The target is a RidA family protein: MSEAGRDRLRVTTGAPWEDLVAYRRAVRVGDQVFVAGTVAVDDAGQPFAPGDAGAQASRCLEIIAQALEKAGSHISHVVRTRLFVIDMSLETQRAVGQAHRKVFADFPPACSMIGVAALAGPDFIIEIEADAVIPPGA

The starting binder is a nanobody, numbered sequentially along its chain, as is the target: QVQLQESGGGLVQPGGSLRLSCAASGFTLRSYTMRWYRQAPGEEREFVAFIIILFGTTNYADSVKGRFTISRDNGKNTLYLQMNSLKPEDTAVYFCVARFGSEPESWGQGTQVTVSS

Structure prediction before any mutation:
């Protein structure tokens, strides 16, 4: 097997599910970083702020920012966000959009907001994934 | 362009404490991540801690977890590293580092910390 096919940096949180289902928090290939779909959990892995879409969106972005730092990247390198929401109400759109703007106003990514039927637990309103491209010299 | 100046280093006995400061100028964006690195003579630079300013999120190397605390002054561009329960292996030059956007990482000049009897 060529070393190029295995030349990647993988960020882990140590969560048991990472090994159980074979995923990592983030994977870096050269200057590209792919952050796994992220739901709002606290430091103990429990749902964060159930019922509060804006707070959950902000928490997802905090976890994503931390993963990017561990991959040698930064939240300003994000070029794509995907926002998966359970309820596409105007209230949810406003709350999630505001949280996203607070983070990305100075470096806006390409963004999709998509209504989904379910996420991996009843307390999660939103899941966010992000892709980053590290600029030259960064 | 961020400019960084560390201070607060010195000679301290094992078990002692020091508080390092990093004054940042030209820093006007709240989206910066600030880091402390250290380098002992003949060694590679070693990550110590970071703080993601936007969220207040901190992270520490295992070797310093529970002993060191990274923080910033409210409303000021000063980063701190509180170092408690110091050990001889903490002896190094400590660097403050700023990261944002497409700019190269900005590094301070470093401050020497020496832990010996």
């Amino acid at each position: 097997m060529s070393e190029a096919g295995r030349d990647r940096l993988r960020v882990t949180t140590g969560a048991p599910w990472e090994d159980l289902v074979a995923y990592r928090r983030a994977v870096r290939v050269g200057d590209q970083v792919f952050v796994a779909g992220t739901v709002a959990v606290d430091d103990a892995g429990q749902p964060f702020a159930p019922g509060d879409a804006g707070a959950q969106a902000s928490r997802c972005l905090e976890i994503i920012a931390q993963a990017l730092e561990k991959a040698g990247s930064h939240i300003s390198h994000v070029v794509r966000t995907r926002l998966f929401v359970i309820d596409m109400s105007l209230e949810t759109q406003r709350a999630v959009g505001q949280a996203h703007r607070k983070v990305f106003a100075d470096f806006p990514p390409a963004c999709s907001m998509i209504g989904v039927a379910a996420l991996a637990g009843p307390d999660f309103i939103i899941e966010i994934e992000a892709d980053a491209v590290i600029p030259p010299g960064a | 362009q961020v400019q960084l100046q560390e201070s607060g280093g010195g000679l301290v006995q094992p078990g002692g404490s020091l508080r390092l400061s990093c004054a940042a100028s030209g820093f006007t964006l709240r989206s910066y991540t600030m880091r402390w690195y250290r380098q002992a003579p003949g060694e590679e630079r070693e990550f110590v801690a970071f703080i993601i300013i936007l969220f207040g999120t901190t992270n520490y190397a295992d070797s310093v977890k529970g002993r060191f605390t990274i923080s910033r002054d409210n409303g000021k561009n000063t980063l701190y590293l509180q170092m408690n329960s110091l050990k001889p292996e903490d002896t190094a030059v400590y660097f403050c580092v700023a990261r944002f956007g497409s700019e190269p990482e900005s590094w301070g000049q470093g401050t020497q910390v020496t832990v010996s009897s």

All structures and binding outcomes here are computed predictions, not measurements.

Round 1. How would predicted binding shift if the binder took on T33V, T57S and F100T?

Result: It would probably strengthen, and this variant becomes the reference, the design that later mutations build on. In CDR1, Val33 still rests against target Glu69 but gives up threonine's hydrogen bonds to Glu69 and His74. In CDR2, Ser57 keeps the hydrogen bond to target Glu62 without packing on Gln66. In CDR3, Phe100 lay against target Ser76 and Phe107, whereas Thr100 only grazes His74 and Ser76, and its neighbours shed contacts too. These losses do not explain the gain, and no single mutation can be credited.

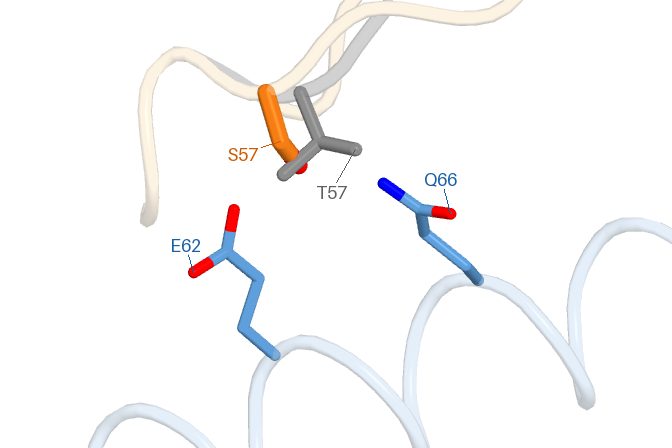
T57S beside target Glu62 and Gln66, with the old side chain gray, the new one orange and target residues blue. Only one of the repeated predictions is pictured each time, with dashes for its possible hydrogen bonds; the text counts only contacts that most of the models share.

Round 2. Claim: the L54Q, S57T, G101A variant and the reference are predicted to bind about equally. True or false?

Result: False; the variant is predicted to bind far worse. It has no reliable placement, so its contacts are unknown. In the reference, binder Leu54 meets target Val103, Ser57 hydrogen-bonds to Glu62, and the Gly101 backbone bonds to His77. The starting design accommodates Thr57, so suspicion falls more on the polar glutamine or the methyl group added at 101.

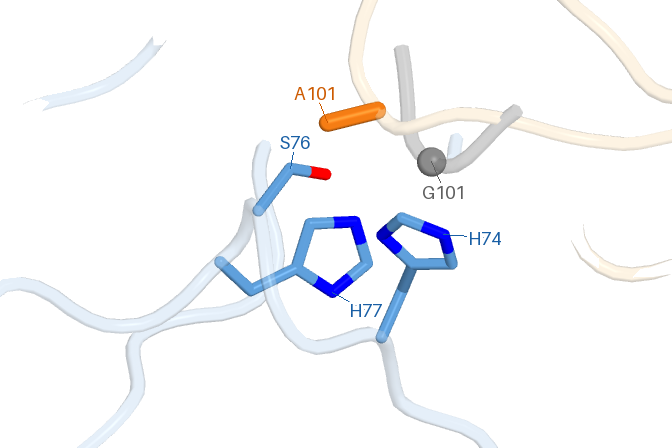
G101A with target His74, Ser76 and His77.

Round 3. Is the F55A variant predicted to bind more strongly?

Result: No, it is predicted to bind far more weakly, with no dependable bound arrangement. Phe55 in the binder's CDR2 spreads its ring over Leu61, Glu62, Ala65 and Val103 on the target's helices. Alanine's methyl group probably leaves much of this largely nonpolar patch uncovered.

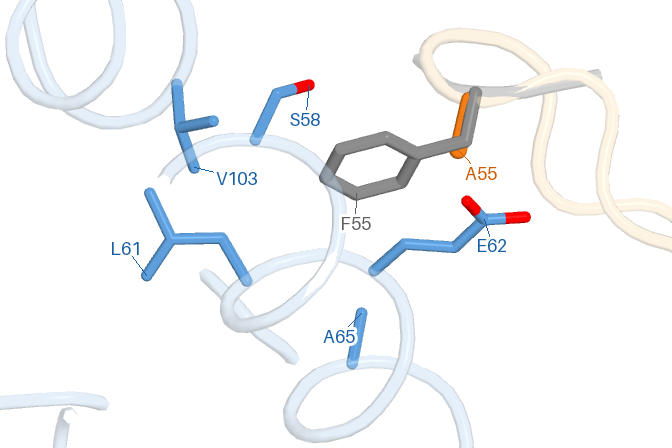
F55A laid onto the reference pose, with target Ser58, Leu61, Glu62, Ala65 and Val103.

Round 4. Do R30E, S57P and G101V disrupt the modelled association with the target?

Result: Yes, predicted association is severely disrupted, and no trustworthy complex emerges. Binder Arg30, in CDR1, brushes target Lys102 in the reference, and glutamate reverses its charge. Proline removes the Ser57 hydroxyl beside target Glu62 and constrains the backbone, while valine adds bulk where Gly101 meets target His77. Any of these could contribute.

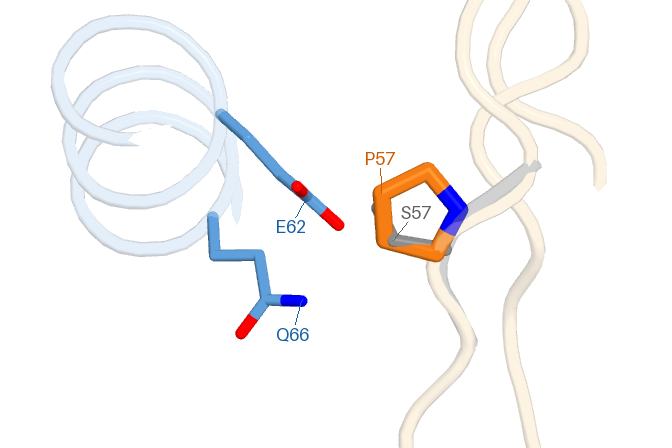
S57P laid onto the reference pose, with target Glu62 and Gln66.

Round 5. Do F55L, S57Q and R99L undermine what the reference does well?

Result: Yes, predicted binding falls sharply, and the variant cannot be placed with confidence. Binder Arg99, in CDR3, forms a salt bridge with target Glu69 and a hydrogen bond to the Ser73 backbone, neither of which a leucine side chain can supply. The Phe55 ring also disappears and residue 57 grows beside target Glu62, so the blame cannot be assigned.

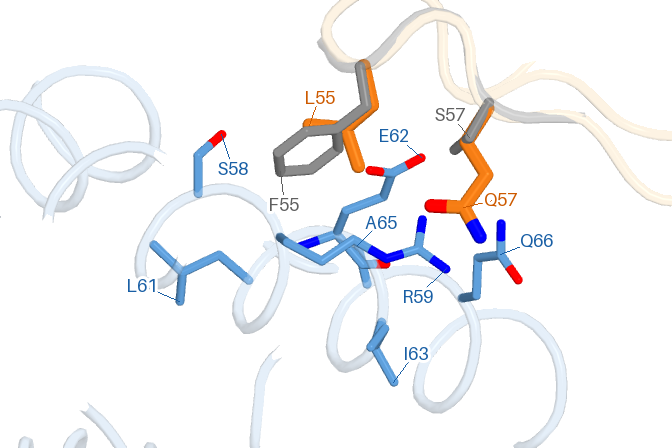
F55L and S57Q laid onto the reference pose, near target Leu61, Glu62, Ala65 and Gln66.

Round 6. How would predicted binding shift with G101S alone?

Result: It would likely weaken greatly, leaving no credible pose. Binder Gly101 reaches target His77 through a backbone hydrogen bond. Lacking a side chain, glycine can approach closely and adopt backbone angles that other residues resist, so even serine may cost CDR3 its fit.

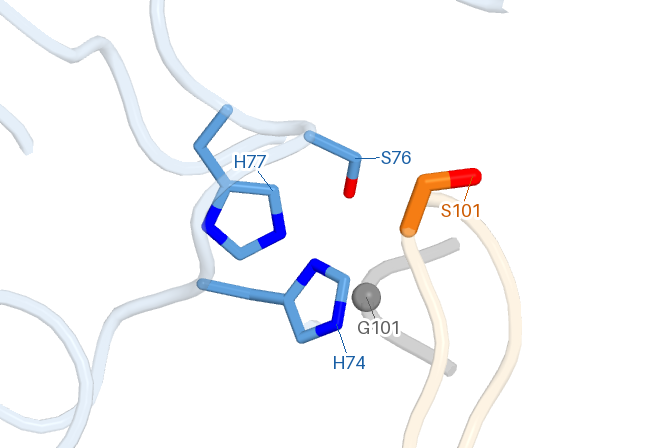
G101S beside target His74, Ser76 and His77.

Round 7. Claim: the F50W, T100V variant is expected to bind about as well as the reference. True or false?

Result: False; it is expected to bind much worse, and its position on the target is uncertain. Binder Phe50, in CDR2, lies against target Glu69, where the larger tryptophan may not fit. Valine resembles Thr100 in shape but removes a hydroxyl near target His74 and Ser76. The two effects cannot be separated.

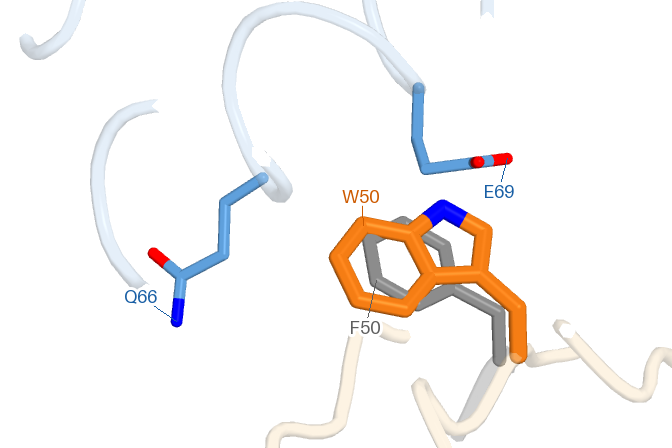
F50W with target Gln66 and Glu69.

Round 8. Is the R35T, F55L, S57N variant predicted to bind more strongly?

Result: No, its predicted binding is far weaker. Binder Arg35 makes a salt bridge with target Glu69 and hydrogen-bonds to its backbone, while the short Thr35 holds no lasting contact. Leu55 retains target Leu61, Glu62 and Val103 but misses Ala65, and Asn57 bonds to the Glu62 backbone. Elsewhere, binder Ser31 leaves target Phe107, and Asn59 replaces Ile52 against target Gln66. A looser hold on Glu69 and thinner nonpolar packing are both plausible causes.

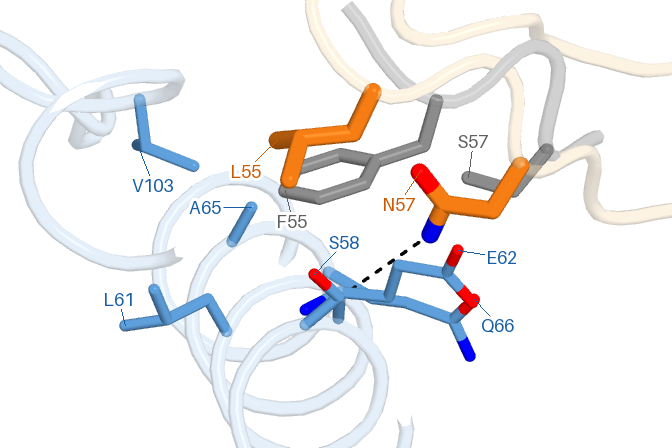
F55L and S57N near target Leu61, Glu62, Ala65, Gln66 and Val103.

Round 9. Do F55L, N59I and G101E disrupt the predicted association?

Result: Yes, it is predicted to suffer badly, and no convincing complex forms. Binder Asn59, in CDR2, only skims target Gln66 and Lys70. The likelier causes are the loss of Phe55 and Gly101, each already sensitive to mutation on its own.

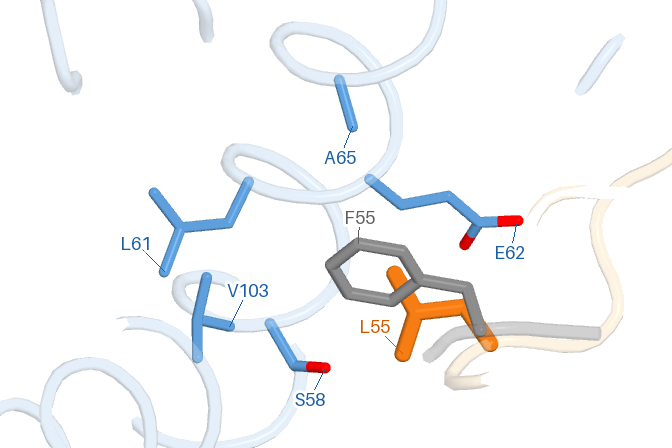
F55L laid onto the reference pose, near target Leu61, Glu62, Ala65 and Val103.

Round 10. Do F55L, S57D and T100H undermine the reference's modelled hold on the target?

Result: Yes, predicted binding drops steeply, with no reliable structure to inspect. Aspartate puts a negative charge where binder Ser57 bonds to target Glu62, which may cause repulsion. The missing ring at 55 and the bulkier histidine near target His74 could also matter.

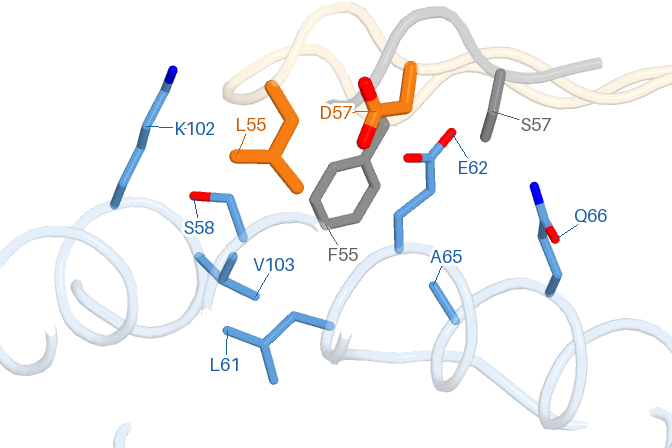
F55L and S57D near target Leu61, Glu62, Ala65, Gln66 and Val103.

Round 11. How would predicted binding shift if the binder took on S31M?

Result: It would probably strengthen, and the variant becomes the reference. Like serine, Met31 in CDR1 makes a backbone hydrogen bond to target His74 and sits against Phe107, both in loops. The partners are unchanged, but methionine's long, flexible, nonpolar side chain plausibly covers the aromatic ring better.

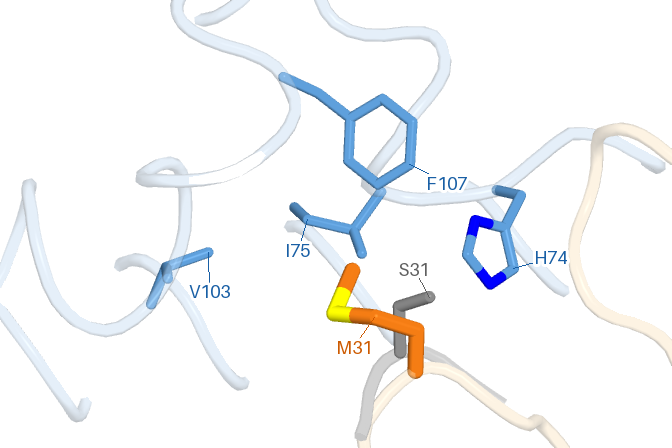
S31M with target His74, Ile75, Val103 and Phe107.

Round 12. Claim: the G101Q variant and the new reference are predicted to bind about equally. True or false?

Result: False; the variant is predicted to bind far worse. Binder Gln101 preserves the backbone hydrogen bond to target His77 and adds packing against Ser76, so the contacts do not account for the drop. As with serine here, replacing glycine may strain the loop.

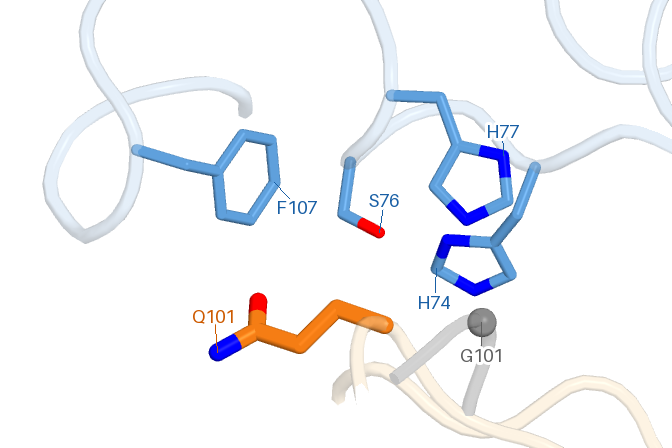
G101Q with target His74, Ser76, His77 and Phe107.

Round 13. Is the F55R variant predicted to bind more strongly?

Result: No, it is expected to bind much more weakly, and its placement is unresolved. Arginine could in principle pair with target Glu62, but binder Phe55 also covers Leu61, Ala65 and Val103. A charged group is probably costly to bury against these residues.

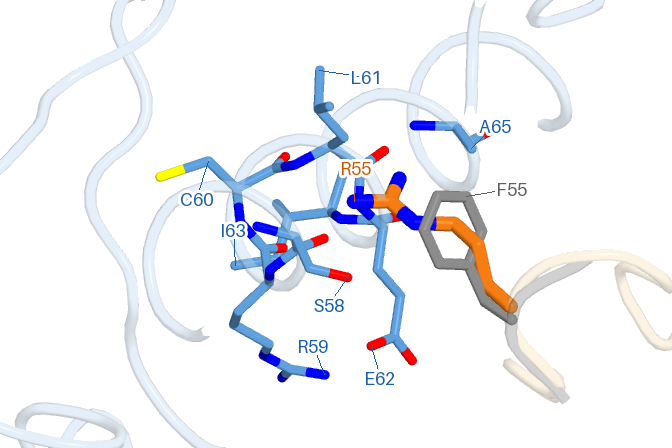
F55R laid onto the reference pose, near target Ser58, Leu61, Glu62 and Ala65.

Round 14. Do F55I and G101S disrupt the modelled association?

Result: Yes, predicted association is heavily impaired. Binder Ile55 reaches target Glu62, Ala65 and Val103 but not Leu61. Ser101 trades the backbone bond to target His77 for a hydrogen bond to Ser76 and packing against His74 and His77. Binder Arg30 and Arg35 lose their bonds to the target backbone, and Leu54 leaves Val103, suggesting that the disturbance spreads across the interface.

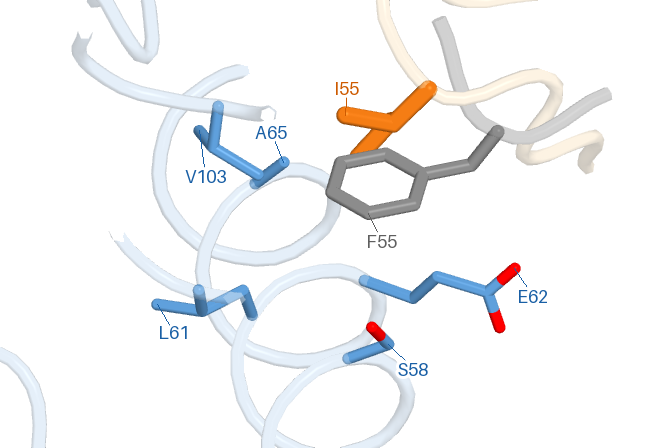
F55I with target Ser58, Leu61, Glu62, Ala65 and Val103.

Round 15. Do F55L and T100A undermine what the reference does well?

Result: Yes, computed binding is far poorer. Of the target residues under binder Phe55, leucine retains only Glu62. Thr100 makes a backbone hydrogen bond to target His74 in the current reference, while Ala100 has no stable contact. Binder Arg30 and Arg35 again lose their bonds to the target backbone, and Ser57 no longer packs against target Gln66. Being nonpolar may not be enough at 55, though leucine is not tested alone.

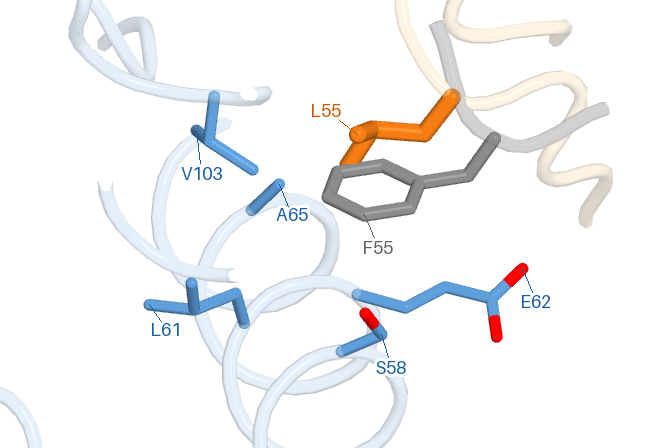
F55L with target Ser58, Leu61, Glu62, Ala65 and Val103.

Round 16. How would predicted binding shift with I52V, F55E and N59D?

Result: It would likely weaken drastically, and the model finds no dependable pose. Binder Ile52, in CDR2, spans target Ala65, Gln66 and Glu69, and valine has less reach. The other mutations remove the Phe55 ring and bring negative charges toward a helix already bearing Glu62 and Glu69. Lost packing and repulsion may act together.

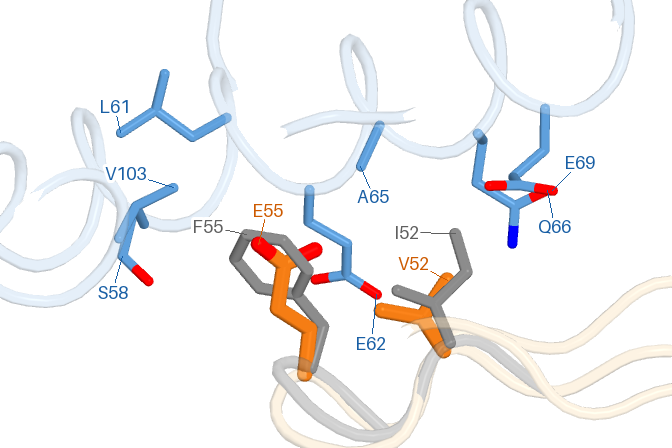
F55E and I52V laid onto the reference pose, near target Leu61, Glu62, Ala65, Gln66, Glu69 and Val103.

Round 17. Claim: the T100L variant is expected to match the reference in binding. True or false?

Result: False; it is predicted to bind worse, though the loss is smaller than the earlier ones. Binder Leu100 loses the backbone hydrogen bond to target His74 and finds no steady partner, while Ser102 gains contact with target Pro135. Since leucine has the same backbone groups as threonine, its side chain probably shifts the loop.

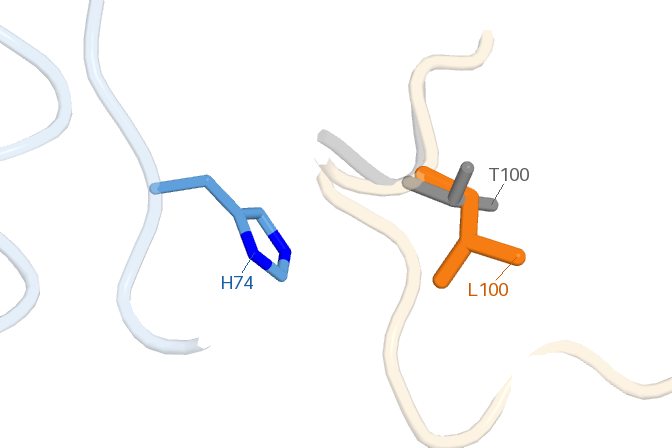
T100L beside target His74.

Round 18. Is the R35Y, N59S variant predicted to bind more strongly?

Result: Yes, its predicted binding is stronger, and both mutations are kept. Binder Tyr35 hydrogen-bonds to target Glu69, replacing arginine's salt bridge and its bond to that residue's backbone. Ser59, like asparagine, only brushes target Gln66 and Lys70, and binder Phe50 gains packing against Lys70. Tyrosine may satisfy Glu69 without placing a positive charge near Lys70, but neither mutation can be credited alone.

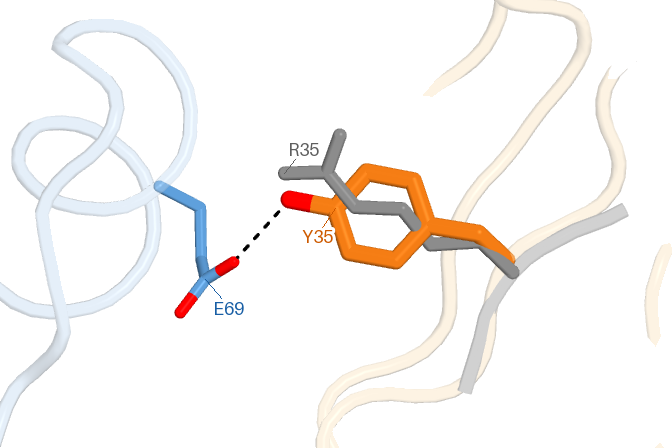
R35Y beside target Glu69.

The best design carries S31M, T33V, R35Y, T57S, N59S and F100T, has a confidently modelled interface, and is predicted to bind far better than the start: QVQLQESGGGLVQPGGSLRLSCAASGFTLRMYVMYWYRQAPGEEREFVAFIIILFGSTSYADSVKGRFTISRDNGKNTLYLQMNSLKPEDTAVYFCVARTGSEPESWGQGTQVTVSS

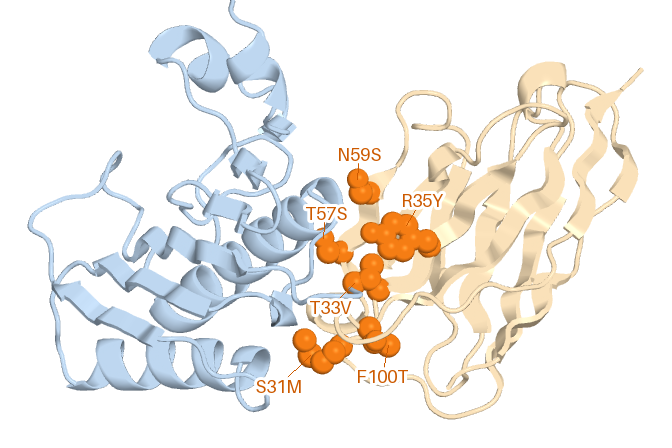
The whole final complex, with the target pale blue, the binder pale orange and side chains that differ from the start as orange spheres.

The predictions favor a binder that lays Phe55 across target Leu61, Glu62, Ala65 and Val103, flanked by the nonpolar Ile52 and Leu54, and keeps Gly101 for a backbone hydrogen bond to target His77. Single mutations support both Phe55 and Gly101, as well as methionine over serine at 31, against target Phe107, and threonine over leucine at 100.

Other preferences are less certain because they come from combined mutations. The favored design surrounds target Glu69 with a salt bridge from Arg99, a hydrogen bond from Tyr35 and packing from Val33, Phe50 and Ile52, while the small, polar Ser57 bonds to target Glu62 and Gln66. The predictions argue against smaller or charged residues at binder position 55, any side chain at 101 and, more tentatively, acidic residues facing the target's glutamate-bearing helix.